# Editing a helical minibinder against a phage T4 protein

A tryptophan set in an acidic loop marked one end of the binding site on the target, the uncharacterized 17.5 kDa protein of the tk-vs intergenic region of Enterobacteria phage T4. The binder had 72 residues in three helices. All structures and outcomes described here were computed, not measured.

Target sequence: MIVKYIKGDIVALFAEGKNIAHGCNCFHTMGSGVAGQLTKAFPKILEADKLQTEWGDVTKLGSYSVYEKYFRTHKAYCFNLYTQFQPGPNFEYSALMNCMLELNEFGENKLIKPTIYMPRIGAGIGKGNWDIIEGILDTYSSKLEIVIVDWEPLL

Starting binder: MRKYSREERRIIQRAKDPRAERRAERKARKLQGQIAALPDSGALEPLRESLQRRLAMVQAELRELRRAKAAQ

In silico complex, binder last:
């Protein structure tokens, strides 16, 4: 369930050891937006995409790859959610639904509901309707705590 | 020699994976089941349309993979 909206920097949150998720395409590219910022700081996010999935495979829509980053006392996860096939304004609501079904299964296997920080997936460049996207996130996340992060520069 | 388009290059690369056809077949069946199970509600229409688009994309890829295999 979405439990909170915050202003912040998802790259900094992952650097602090928080679990994060972001939307990506199926062509092993993360050059812009949130994905671009994340891979600039953490190249292993893109490496996980390339090692775990096939380039240009339309069947990976609705699944995810994951980068596990080890911190001193725990590990944090970056989930690469395949929510669109091509780059650009190509977000698919049903791909997000399927991603969330799989991510919720990840949460079912935890003693404590994991908290996952994510941007407004699909609402920007993807041209998705946030009211619909929010409904999907809430409906398919009973084993998760979701925090929506609206980007705010540190000034 | 004719230059391959981006889509042709994509299919050629995808056809090298011997599991690609089976994955496409399984995905198509899953999407068909999700469409059939979705309640008939206007509020769910954007989600139904998204499922239908993805099914069409997977079925098109399955046809192209089968065509590429038959040409081998």

Binder helix 1 lay against the target loop from Glu54 to Asp57, helix 2 met target Thr59, and helix 3 ran from target Val58 to the patch around Tyr93 and Ser94. Each round was made from, and compared with, the best design so far, called the template.

## Round 1: L47E+M57R

L47E+M57R gave a large predicted loss. In helix 3, Leu47 had rested on target Tyr93, Ser94 and Met97, and Met57 on target Val58. With both charged, the binder could not be placed reliably, possibly because burying a charge is costly.

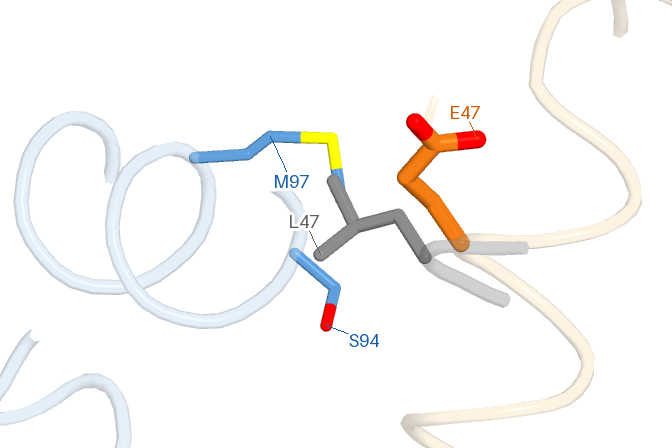
L47E near target Ser94 and Met97, with the old binder overlaid on the new pose (old side chain gray, new orange, target residues blue). The close-ups each come from a single predicted structure, whose polar contacts are dashed; only those that persist from model to model count as bonds in the text.

## Round 2: Q34S

Computed binding went down sharply with Q34S. Gln34, in helix 2, had only grazed target Met97 and Asn98, yet the shorter serine left no dependable pose. Such light contacts did not explain the size of the loss.

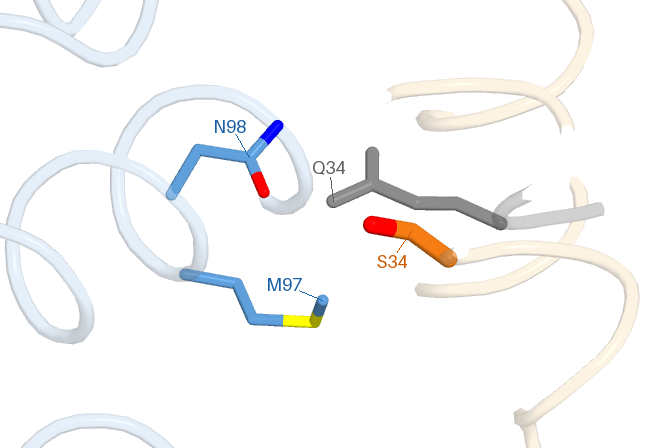
Q34S beside target Met97 and Asn98.

## Round 3: E7A+K27A+A68R

E7A+K27A+A68R ranked far higher and became the template. In helix 1, Ala7 settled against target Trp55, where glutamate had made no steady contact. In helix 2, Ala27 still touched target Thr59 but gave up the lysine's hydrogen bonds to the Thr59 and Leu61 backbone. Position 68, in helix 3, had no lasting contact before or after.

Elsewhere, binder Arg6 reached target Trp55 and binder Arg23 formed a salt bridge with target Glu54, while binder Arg10 left target Phe27 and Gly56. The gain could not be assigned to any one edit.

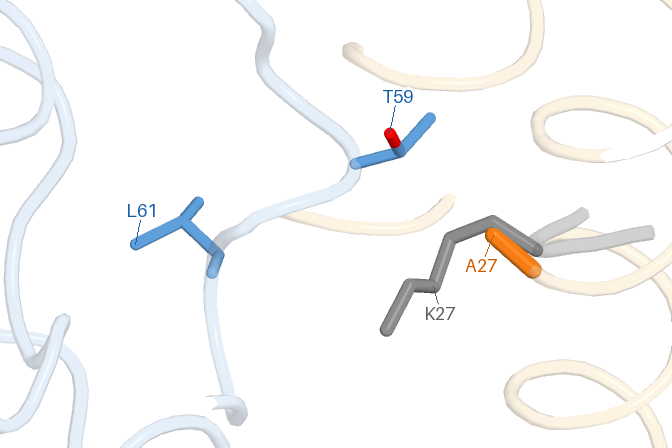
K27A beside target Thr59 and Leu61.

## Round 4: R14Y+L47F+M57E

The modelled interaction got much weaker with R14Y+L47F+M57E, and the pose changed. Binder Arg14 had paired with target Glu54, and binder Met57 had covered target Val58 and Phe85; neither replacement held a steady contact. Phe47 lay on target Gly135, Ile136, Thr139 and Tyr140, away from the leucine's patch, which suggested that the original fit had been disrupted.

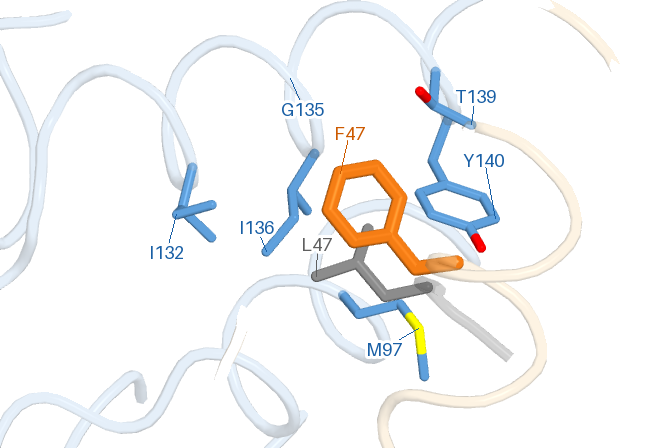
L47F with target Met97, Ile136, Thr139 and Tyr140, the old binder overlaid on the new pose.

## Round 5: A24T

A24T left computed binding essentially unchanged and was not kept. Ala24, in helix 2, had just brushed target Thr59, and threonine found no steady partner, as might be expected at the rim of an interface. Helix 1 traded contacts, with Arg10 gaining a salt bridge to target Glu54 and Ala7 leaving target Trp55.

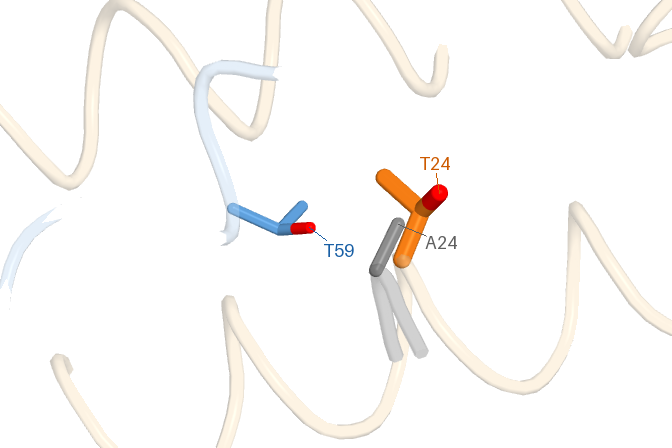
A24T near target Thr59.

## Round 6: M57R

M57R alone produced a large predicted loss. Arginine kept the methionine's contact with target Phe85 but lost target Val58, which the binder's own Val58 now touched. Binder Gln34 also lost a hydrogen bond to target Asn98. This nonpolar patch appeared to prefer an uncharged side chain, in keeping with rounds 1 and 4.

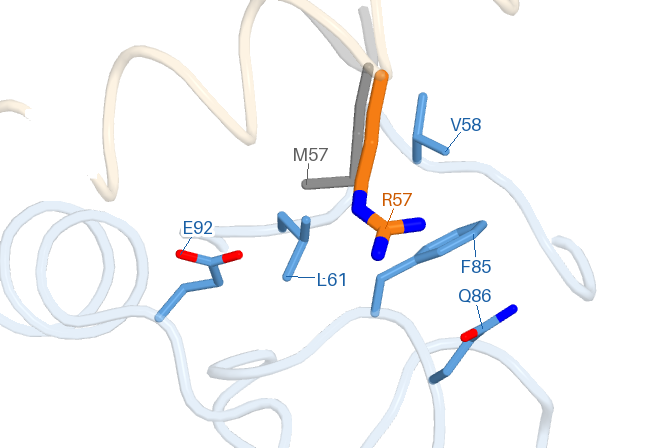
M57R among target Val58, Leu61, Phe85, Gln86 and Glu92.

## Round 7: L47N+S50N+R54L

L47N+S50N+R54L ranked far lower, with no trustworthy pose. All three positions lay on the contact face of helix 3. Ser50 had hydrogen-bonded to target Glu92, Tyr93 and Ser94, and Arg54 to target Leu61, Ser94 and Asn98. Disturbing this network while making position 47 polar probably removed too much support at once.

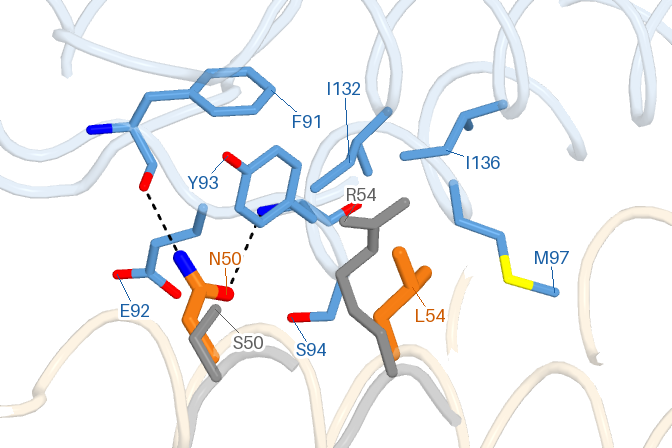
R54L and S50N near target Glu92, Tyr93, Ser94 and Met97, the old binder overlaid on the new pose.

## Round 8: P46L+L47W+R54A

With P46L+L47W+R54A, computed binding went down steeply, and the binder's placement became uncertain. Pro46 had fitted against target Tyr93 and Ile132, next to binder Leu47. Larger residues there may have crowded the patch, while alanine was probably too short to replace the packing of Arg54 on target Leu61 and Ala95.

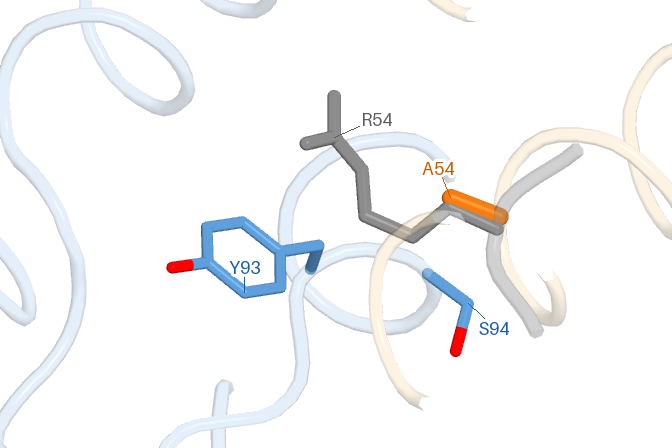
R54A near target Tyr93 and Ser94, the old binder overlaid on the new pose.

## Round 9: K30T+Q34F+R54L

A large predicted loss followed K30T+Q34F+R54L, and the binder docked differently. In helix 2, Lys30 had skimmed target Asn98 and Gln34 had hydrogen-bonded to it. Thr30 now met target Ser94 and Met97, Phe34 met target Met97, Leu101 and Tyr140, and Leu54 moved to target Gly135 and Ile136. The new nonpolar contacts apparently did not make up for the old arrangement.

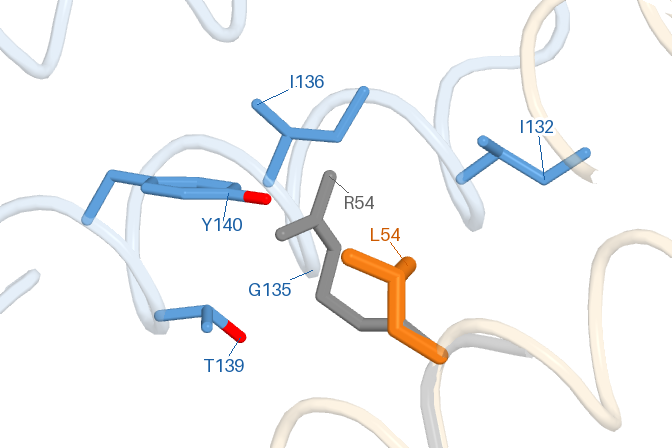
R54L near target Ile132, Gly135, Ile136 and Tyr140, the old binder overlaid on the new pose.

## Round 10: L47S+S50N+R54D

L47S+S50N+R54D made the modelled interaction weaker. In an altered pose, Ser47 and Asn50 hydrogen-bonded to target Glu92, and Asp54 to target Tyr93 and Ser94. Position 47 lost its packing, however, and position 54 no longer reached target Leu61 or Ala95. Polar contacts seemed an incomplete substitute.

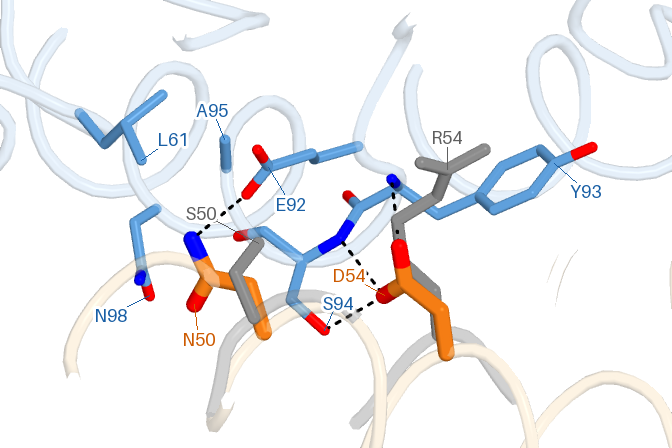
R54D and S50N with target Leu61, Glu92, Tyr93 and Ser94, the old binder overlaid on the new pose.

## Round 11: R14E

R14E ranked far lower. The edit turned a salt bridge between helix 1 and target Glu54 into a close approach of two negative charges. Binder Arg23 lost its own bridge to Glu54, and binder Gln34 its bond to target Asn98. Repulsion from the acidic loop was the likely cause.

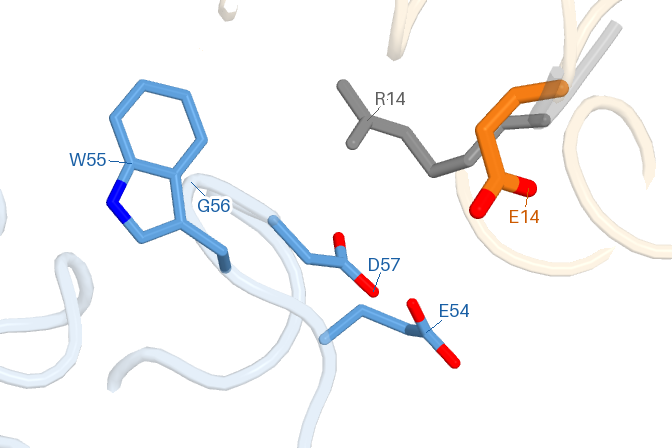
R14E facing target Glu54, Trp55, Gly56 and Asp57.

## Round 12: A7L+S50M+R54T

Computed binding fell a long way with A7L+S50M+R54T, and no reliable pose emerged. Ala7 had touched target Trp55, while Ser50 and Arg54 had both bonded to target Ser94. Methionine at position 50 added bulk and removed a hydroxyl, a plausible problem, although the three effects could not be separated.

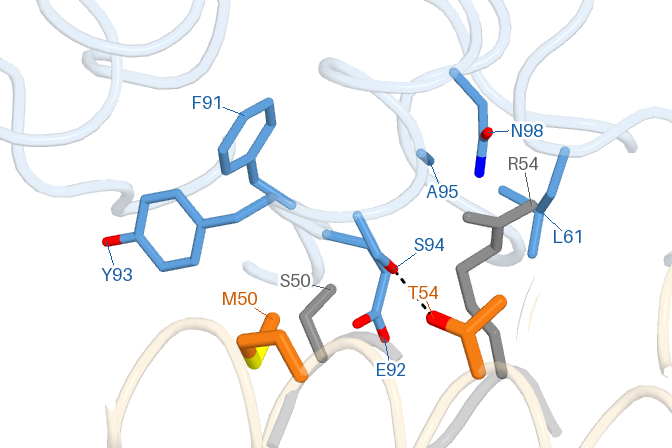
R54T and S50M among target Leu61, Glu92, Tyr93, Ser94 and Asn98.

## Round 13: A7E+R54M

A7E+R54M gave a predicted gain and became the template. Position 7 returned to its starting glutamate and still touched target Trp55. Met54 gave up the arginine's hydrogen bonds but stayed against target Leu61, Ser94 and Ala95, and binder Gln34 and Arg53 gained packing on target Met97 and Glu92, respectively.

Methionine is long and unbranched like the stem of arginine, so it may have filled the same space without burying a charge. Neither edit was tested alone.

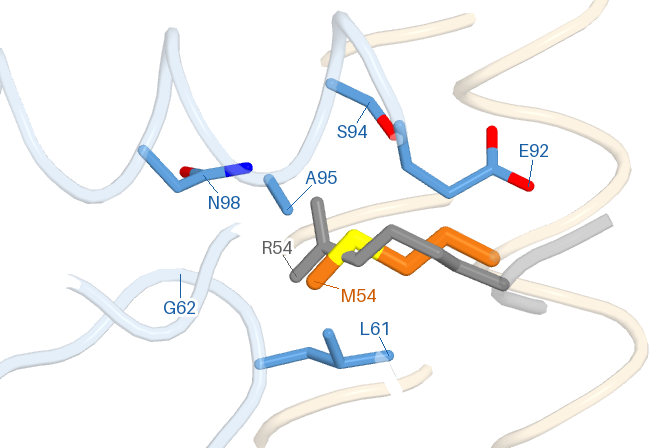
R54M among target Leu61, Glu92, Ser94, Ala95 and Asn98.

## Round 14: R14L

The modelled interaction got slightly stronger with R14L, which was kept. In the template, Arg14 had touched target Glu54 and Asp57 and bonded to the backbone of Trp55 and Gly56. Leucine retained only the Asp57 contact, but binder Arg6 and Arg10 both reached target Phe27, and Arg10 also met target Phe85. A positive charge thus seemed dispensable here, supporting repulsion as the explanation for round 11.

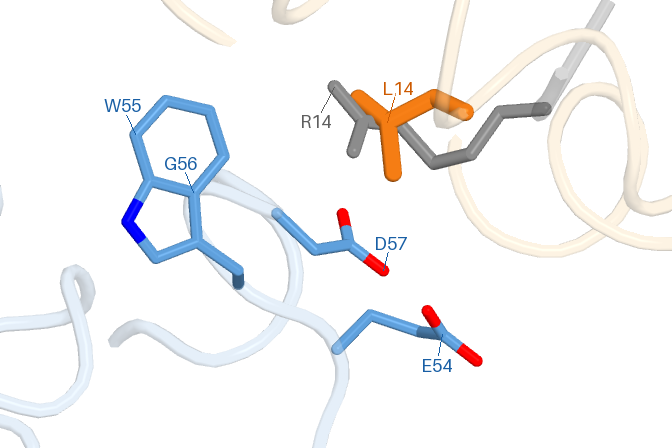
R14L facing target Glu54, Trp55, Gly56 and Asp57.

## The resulting design: R14L+K27A+R54M+A68R

The best design carried R14L+K27A+R54M+A68R. It ranked far higher than the starting binder, and its interface was predicted with confidence.

Final binder: MRKYSREERRIIQLAKDPRAERRAERAARKLQGQIAALPDSGALEPLRESLQRMLAMVQAELRELRRRKAAQ

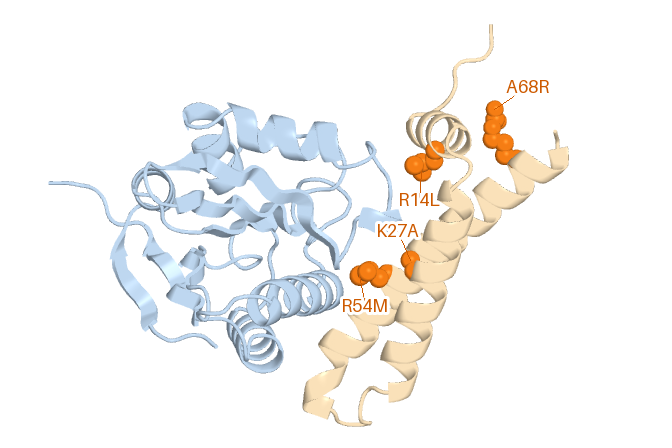
The final complex, with the target pale blue, the binder pale orange and side chains that differ from the start as orange spheres.

Helix 3 carried most of the interface. The predictions favored Pro46 and Leu47 on the patch around target Tyr93, a small hydrogen-bonding Ser50 at target Ser94, and Arg53 paired with target Glu92, although the first three were edited only in combinations and Arg53 never. They also favored flexible, nonpolar methionines at binder positions 54 and 57, against target Val58, Leu61, Phe85 and Ala95. Helix 2 did better with glutamine than serine at position 34, beside target Asn98. In helix 1, Arg10 lay on target Phe27, Trp55 and Phe85, and position 14 accepted leucine or arginine.

The clearest things to avoid, each a large predicted loss alone, were glutamate at binder position 14, serine at 34 and arginine at 57. The predictions also disfavored every combination that replaced Leu47 or Ser50.